A tryptophan on a strand near the end of the chain is the most distinctive residue of this site on RraB, the ribonuclease E inhibitor from Micrococcales. The site also includes a phenylalanine, several acidic side chains, a helical flank and a terminal loop. The binder is a nanobody, numbered sequentially along its chain rather than by an antibody convention. Nothing here is measured; every structure and effect is a prediction.

Target: MSNTERFNQEYAGWAPLREQRIELGDNLAAARPVEHFAYFGRKAHAKEAEAALRAAGFEVETARQGFKVALQATRPQSLSDEEVAAFLAEVIGVVEHARGSYDGWGAMTA

Starting binder: QVQLQESGGGLVQAGGSLRLSCAASGTIFIFTSMGWYRQAPGKQREWVAGITSRGTTNYADFVKGRFTISRDNAKNTVFLQMNSLKPEDTAVYYCNRDGYGGSSDYTPWGKGTQVTVSS

Folding the sequences together gives this model.
């Protein structure tokens, strides 16, 4: 799947989730930690992505999960449509450039 | 596929306490933000509390310091300690990933756990 196809898949899912968040009382304008998830087949690829994400201001953690390296990157952001599009493009790009698989994102209700 | 099991509900008198548990499987639990939600009959499901993977918490205004969300990442479990319970807290309580954003990573709601607070 290309970077553009993964972005389109993730962003297409945002509109229904945005509506669910509003119904649950989320203040989308409020900054909150936005967490991104990815998997890597090789430790070196995870380290490359980690370095790029830290340089972009993310806090990054990695852990072994089975035969893969799992990565979580976190940065405070609001959930406007523009910010969601921007952080999806940014993180998917870094992860896939480093040969990883983007596995979605999450953010606590604020 | 994430699977969630809520437990710990029951009948309690007003002013009492309950501790809810949420066992999670099939995900990288240590990285996932988790939340508690509730739904009373005839009402919309509403967010109660959330906790990030790193332990940062947030609460709905109606909680007013009465509930505490916590997690045990080694056991893949999230908790909701509910103190000073009121009849208006009566609802089915659900856990889920807190605001998971991926189109392919939807986590179905579980059956929940009933909390009934009598006056």
């Amino acid at each position: 799947m290309s970077n553009t196809e993964r972005f389109n898949q993730e962003y297409a899912g945002w509109a229904p989730l945005r509506e669910q968040r509003i119904e649950l009382g989320d203040n989308l304008a409020a900054a909150r930690p936005v967490e991104h998830f990815a998997y890597f087949g090789r430790k070196a690829h995870a380290k490359e992505a980690e370095a790029a994400l830290r340089a972009a201001g993310f806090e990054v953690e990695t852990a072994r999960q089975g035969f893969k390296v799992a990565l979580q990157a976190t940065r405070p952001q609001s959930l406007s449509d523009e910010e969601v599009a921007a952080f999806l493009a940014e993180v998917i790009g870094v992860v896939e450039h480093a040969r990883g698989s983007y596995d979605g994102w999450g953010a606590m209700t604020a | 596929q994430v699977q969630l099991q809520e437990s710990g509900g029951g009948l309690v008198q007003a002013g009492g306490s309950l501790r809810l548990s949420c066992a999670a499987s099939g995900t990288i639990f240590i990285f996932t933000s988790m939340g508690w939600y509730r739904q009373a009959p005839g009402k919309q499901r509403e967010w109660v509390a959330g906790i990030t993977s790193r332990g940062t918490t947030n609460y709905a205004d109606f909680v007013k310091g009465r509930f505490t969300i916590s997690r045990d990442n080694a056991k893949n479990t999230v908790f909701l300690q509910m103190n000073s319970l009121k009849p208006e807290d009566t609802a089915v309580y659900y856990c889920n990933r807190d605001g998971y954003g991926g189109s392919s990573d939807y986590t179905p709601w579980g059956k929940g756990t009933q909390v009934t607070v009598s006056s």

In the starting model, CDR1 lays Phe31 across the target's strands, CDR2 meets its glutamates, and CDR3 runs alongside target Trp105. Each step alters the incumbent, the best design so far.

## Step 1: Gly101→Phe

After Gly101→Phe in CDR3, the binder is predicted to hold the target about as tightly as the incumbent does. The backbone hydrogen bond to target Trp105 survives and the new ring reaches target Leu17, but binder Gly99 loses its backbone bond to target Ala107. Gain and loss may cancel, and glycine stays.

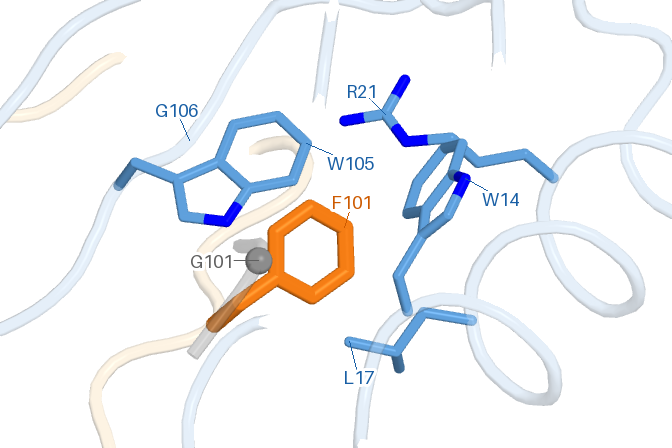
Gly101→Phe, with the old residue gray, the new one orange, and target residues including Leu17 and Trp105 blue. In every panel, a dashed line is a polar contact in that particular model; the text goes by what most predictions agree on, which may be fewer bonds.

## Step 2: Gly50→Tyr and Arg54→Lys

For the CDR2 variant carrying Gly50→Tyr and Arg54→Lys, predicted binding strength shrinks. Binder Gly50 only grazes target Met108, while Arg54 forms salt bridges with target Glu59 and Glu61 and hydrogen bonds with target Gln72 and Thr74. The variant cannot be placed reliably. Tyrosine may crowd the interface, or lysine may fail to reproduce arginine's network; both are discarded.

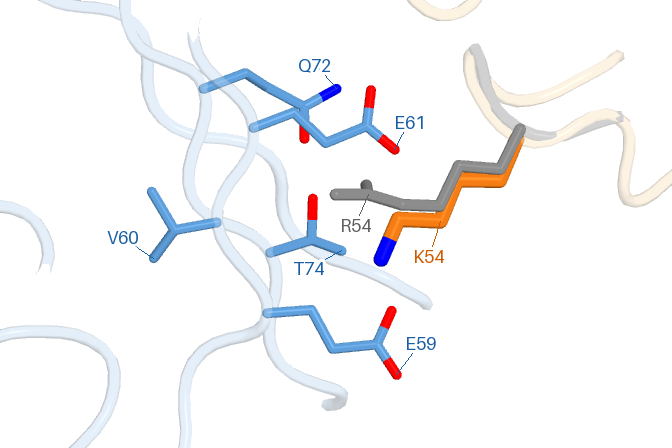
Arg54→Lys, overlaid on the earlier pose, near target Glu59, Glu61, Gln72 and Thr74.

## Step 3: Asp98→Thr

Following Asp98→Thr in CDR3, computed affinity decreases relative to the incumbent. The aspartate rests against target Met108 and hydrogen-bonds to target Thr109. No dependable pose emerges for threonine, so lost charge or awkward branching is only a possible cause. Aspartate stays.

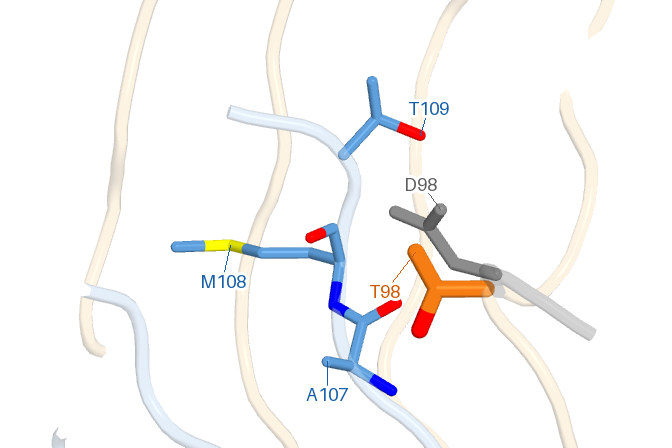
Asp98→Thr beside target Ala107, Met108 and Thr109.

## Step 4: Arg54→Met

The CDR2 replacement Arg54→Met is classed as affinity-reducing in the prediction and is dropped. Its binding geometry is uncertain, but methionine cannot form arginine's salt bridges to target Glu59 and Glu61. This acidic patch probably favors a positive partner.

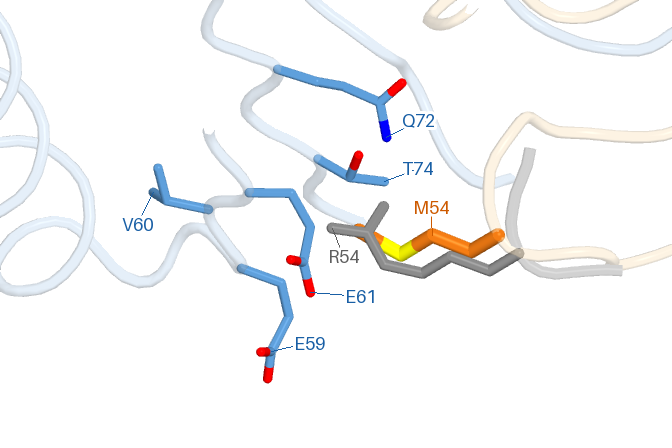
Arg54→Met near target Glu59, Glu61, Gln72 and Thr74.

## Step 5: Ser33→Asp

The takeaway for Ser33→Asp in CDR1 is that predicted binding deteriorates. Serine hydrogen-bonds to target Glu35 through both backbone and side chain. The variant has no trustworthy pose, though repulsion between neighboring carboxylates is a plausible explanation. Serine is retained.

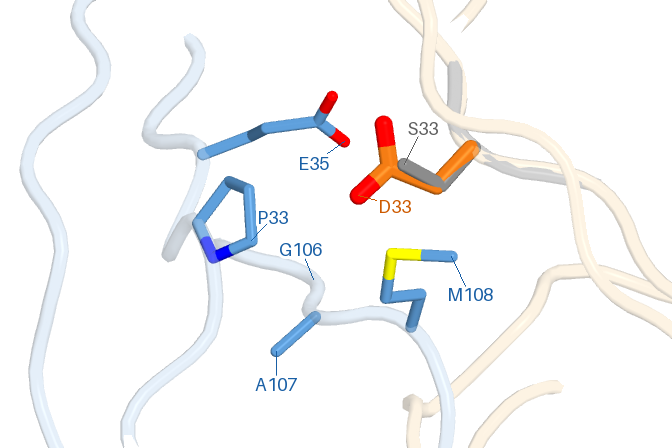
Ser33→Asp, overlaid on the earlier pose, near target Pro33, Glu35 and Met108.

## Step 6: Gly99→His

In this binder, Gly99→His in CDR3 greatly boosts predicted binding. Glycine offers only backbone hydrogen bonds, to target Arg21 and Ala107. Histidine lies against target Phe37 and Gly104 and hydrogen-bonds to the backbone of target Asp103, a setting that suits a ring both aromatic and polar.

Binder Tyr100, which previously touched target Phe37 and Asp103, now engages target Leu17 and Arg21. The benefit probably reflects this wider rearrangement, despite some contacts lost by binder Phe31 and Asp98. The variant becomes the incumbent.

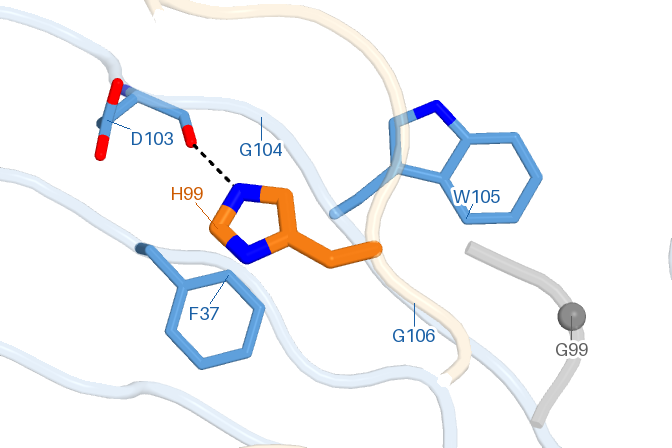
Gly99→His, with the old binder overlaid on the new pose, near target Phe37, Asp103 and Gly104.

## Step 7: Tyr100→Arg

After Tyr100→Arg in CDR3, the binder is expected to grip far more loosely than the incumbent. Tyrosine nestles against target Leu17, Trp105 and Gly106 and hydrogen-bonds to target Arg21. Arginine merely brushes this surface. Lost packing, perhaps with repulsion from target Arg21, would explain the result, and tyrosine stays.

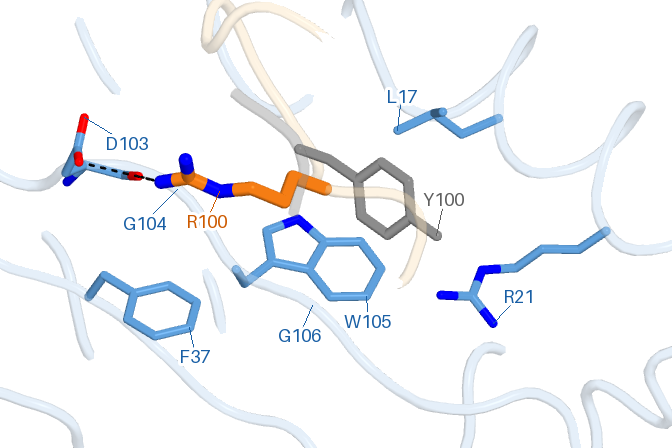
Tyr100→Arg among target Leu17, Arg21, Trp105 and Gly106.

## Step 8: Asp98→Glu

For the Asp98→Glu variant, the modelled strength of binding grows. Both acids contact target Ala107, so the visible gains lie elsewhere: binder Phe31 recovers a backbone hydrogen bond to target Gln72, and binder Tyr100 gains a bond to the backbone of target Ala107. Keeping the charge on a longer side chain may help CDR3 settle. Glutamate is carried forward.

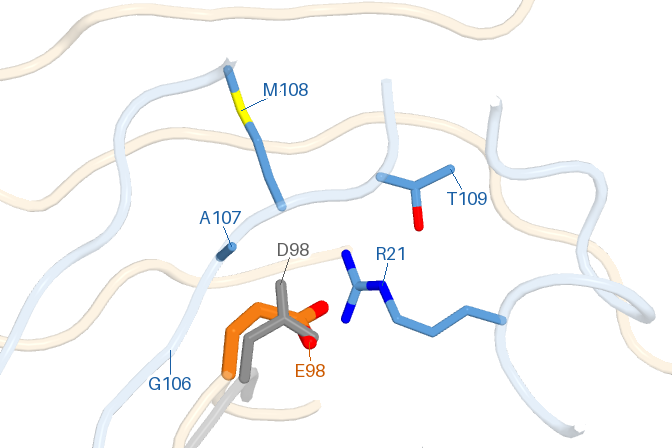
Asp98→Glu near target Arg21, Ala107, Met108 and Thr109.

## Step 9: Asp105→Gly and Tyr106→Gly

Following Asp105→Gly and Tyr106→Gly in the binder's CDR3, predicted affinity increases over the incumbent's. Neither position touches the target consistently, before or after. Elsewhere, binder Thr32 meets target Phe37, and framework residues Arg45 and Trp47 gain contacts with target Leu24, while binder Ser103 loses a hydrogen bond to target Asp103.

A less bulky, more flexible loop may let the framework approach the helix. The effects of the two replacements cannot be separated, and both are kept.

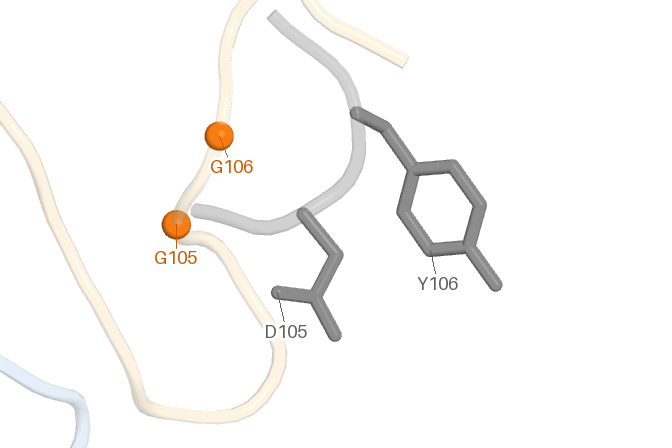
Asp105→Gly and Tyr106→Gly, with the old binder overlaid on the new pose and no target residue close enough to draw.

## Step 10: Tyr100→Leu

The prediction classes Tyr100→Leu as strongly affinity-reducing. Leucine keeps only the packing against target Trp105, giving up tyrosine's hydrogen bonds and its contacts with target Leu17 and Gly106. The newly gained framework contacts with target Leu24 also disappear. Hydrophobicity alone seems insufficient here, and the incumbent stands.

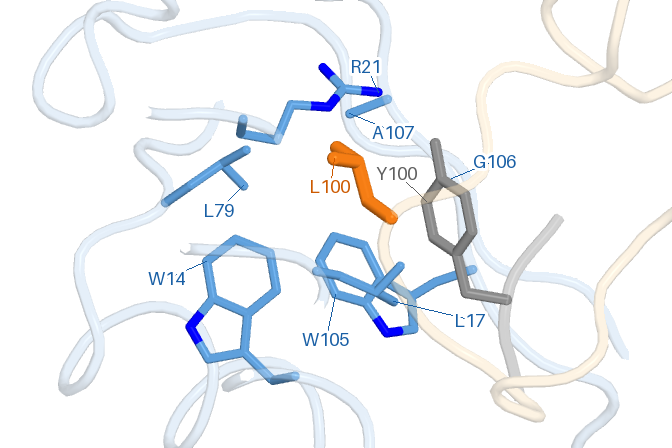
Tyr100→Leu, with the old binder overlaid on the new pose, near target Leu17, Arg21 and Trp105.

## Step 11: Ile28→Pro and Ser33→Asn

With Ile28→Pro and Ser33→Asn in CDR1, the upshot is that computed binding deteriorates sharply. Proline preserves the contact with target Gln65, but asparagine abandons target Glu35 for the backbone of target Gly106. Binder Phe31 and Thr32 also lose contacts. The missing bonds to the glutamate are a likely cause, although proline could also distort the loop. Neither replacement is kept.

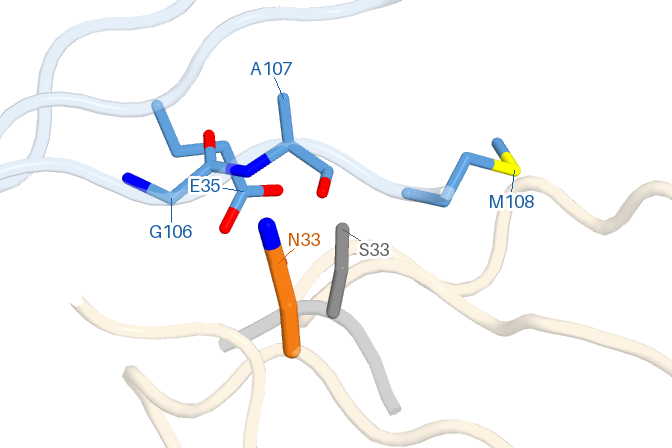
Ser33→Asn near target Glu35 and Gly106.

## Step 12: Ser33→Leu and Tyr100→Phe

Together, Ser33→Leu and Tyr100→Phe greatly reduce predicted binding. Leucine touches target Glu35, Ala107 and Met108 but makes none of serine's hydrogen bonds. Phenylalanine preserves tyrosine's packing and backbone pairing, yet loses the bonds to target Arg21 and Ala107. Each replacement removes a bonding hydroxyl, so either or both could be responsible. The pair is set aside.

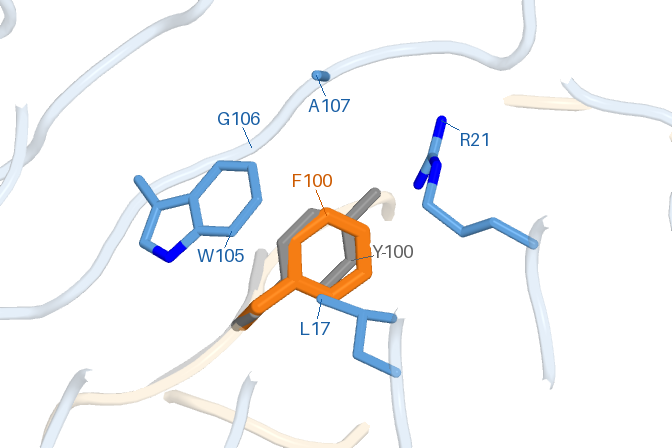
Tyr100→Phe among target Leu17, Arg21, Trp105 and Ala107.

## Step 13: His99→Gly

After His99→Gly, the modelled binder holds on far more loosely than the incumbent. Glycine only skims target Trp105 and Gly106, and histidine's contacts with target Phe37 and Asp103 vanish. Binder Tyr100 loses its bond to target Arg21, and new contacts from binder Glu98 to the terminal loop apparently cannot compensate. This supports the inference that histidine organizes CDR3, and it stays.

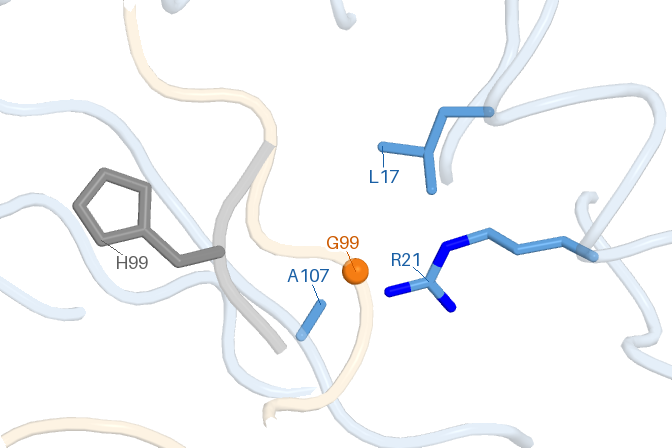
His99→Gly, with the old binder overlaid on the new pose, near target Leu17, Arg21 and Ala107.

## Step 14: Gly50→Ser and Thr57→Arg

For the CDR2 variant with Gly50→Ser and Thr57→Arg, expected binding strength shrinks. Serine makes fuller contact with target Met108 than glycine does, while binder position 57 hardly reaches it with either side chain. Binder Asn58 loses its own contact with that methionine. Serine may disturb the local fit, but its effect is not isolated, and both replacements are dropped.

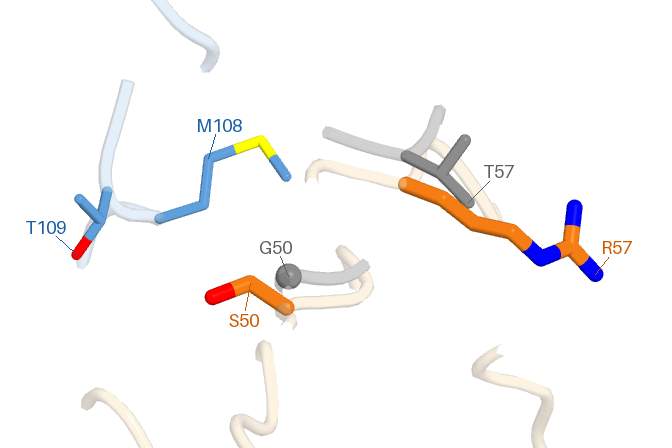
Gly50→Ser and Thr57→Arg beside target Met108 and Thr109.

## Step 15: Ser53→Asn

Following Ser53→Asn in CDR2, predicted affinity falls below the incumbent's. Serine links target Glu35 and Gln72 through hydrogen bonds. Asparagine bonds to target Glu61 instead, and binder Phe31 loses contact with target Phe37. The short hydroxyl side chain probably fits this polar spot better, and it is retained.

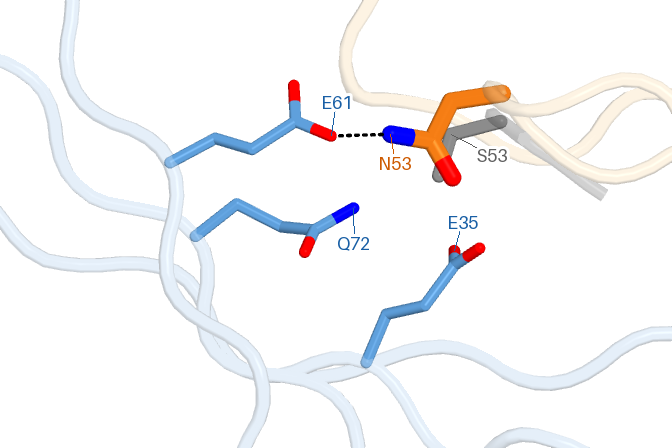
Ser53→Asn among target Glu35, Glu61 and Gln72.

## Step 16: Ser103→Pro

The CDR3 replacement Ser103→Pro is predicted to be roughly affinity-neutral. Proline, which has no backbone amide hydrogen, exchanges serine's backbone bond to target Asp103 for packing against the same residue. Added contacts from binder Arg54 and Glu98 may help balance the trade. The incumbent is unchanged.

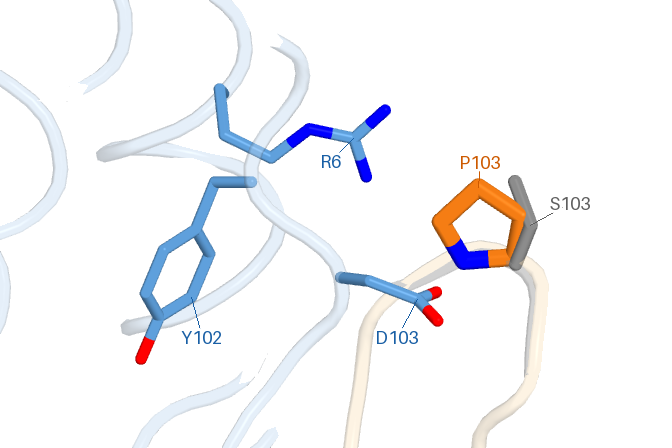
Binder Ser103→Pro near target Arg6, Tyr102 and Asp103.

## What the target favors

The best design carries Asp98→Glu, Gly99→His, Asp105→Gly and Tyr106→Gly. It is predicted to bind far better than the starting nanobody, and its interface is modelled with confidence.

Final binder: QVQLQESGGGLVQAGGSLRLSCAASGTIFIFTSMGWYRQAPGKQREWVAGITSRGTTNYADFVKGRFTISRDNAKNTVFLQMNSLKPEDTAVYYCNREHYGGSSGGTPWGKGTQVTVSS

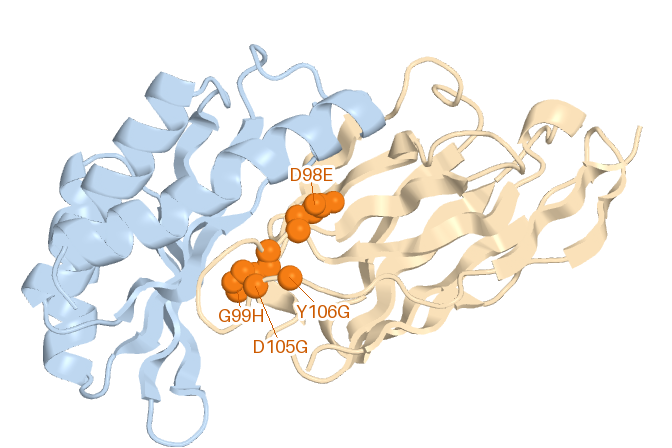
The final complex, with the target pale blue, the binder pale orange and the side chains that differ from the start as orange spheres.

The predictions favor two polar rings in CDR3: His99 against target Phe37, and Tyr100 against target Leu17 and Trp105 with a hydrogen bond to target Arg21. Beside them, binder position 98 does best with glutamate, which forms a salt bridge to target Arg21 in the final model. Glycines at binder positions 105 and 106 help as a pair, possibly by letting the framework reach target Leu24.

Across the strands, the favored design keeps small hydroxyl side chains at binder positions 33 and 53 for target Glu35, and binder Arg54 for target Glu59 and Glu61. Binder Phe31 provides broad packing, although no replacement tests it. Binder positions 101 and 103 each tolerate the one alternative tried.

In the binder, the predictions argue against removing the ring at 99 or 100, and against threonine at 98, aspartate at 33, asparagine at 53 or methionine at 54. Larger neutral residues at 33 and 50 also look unfavorable, though that evidence comes only from paired replacements.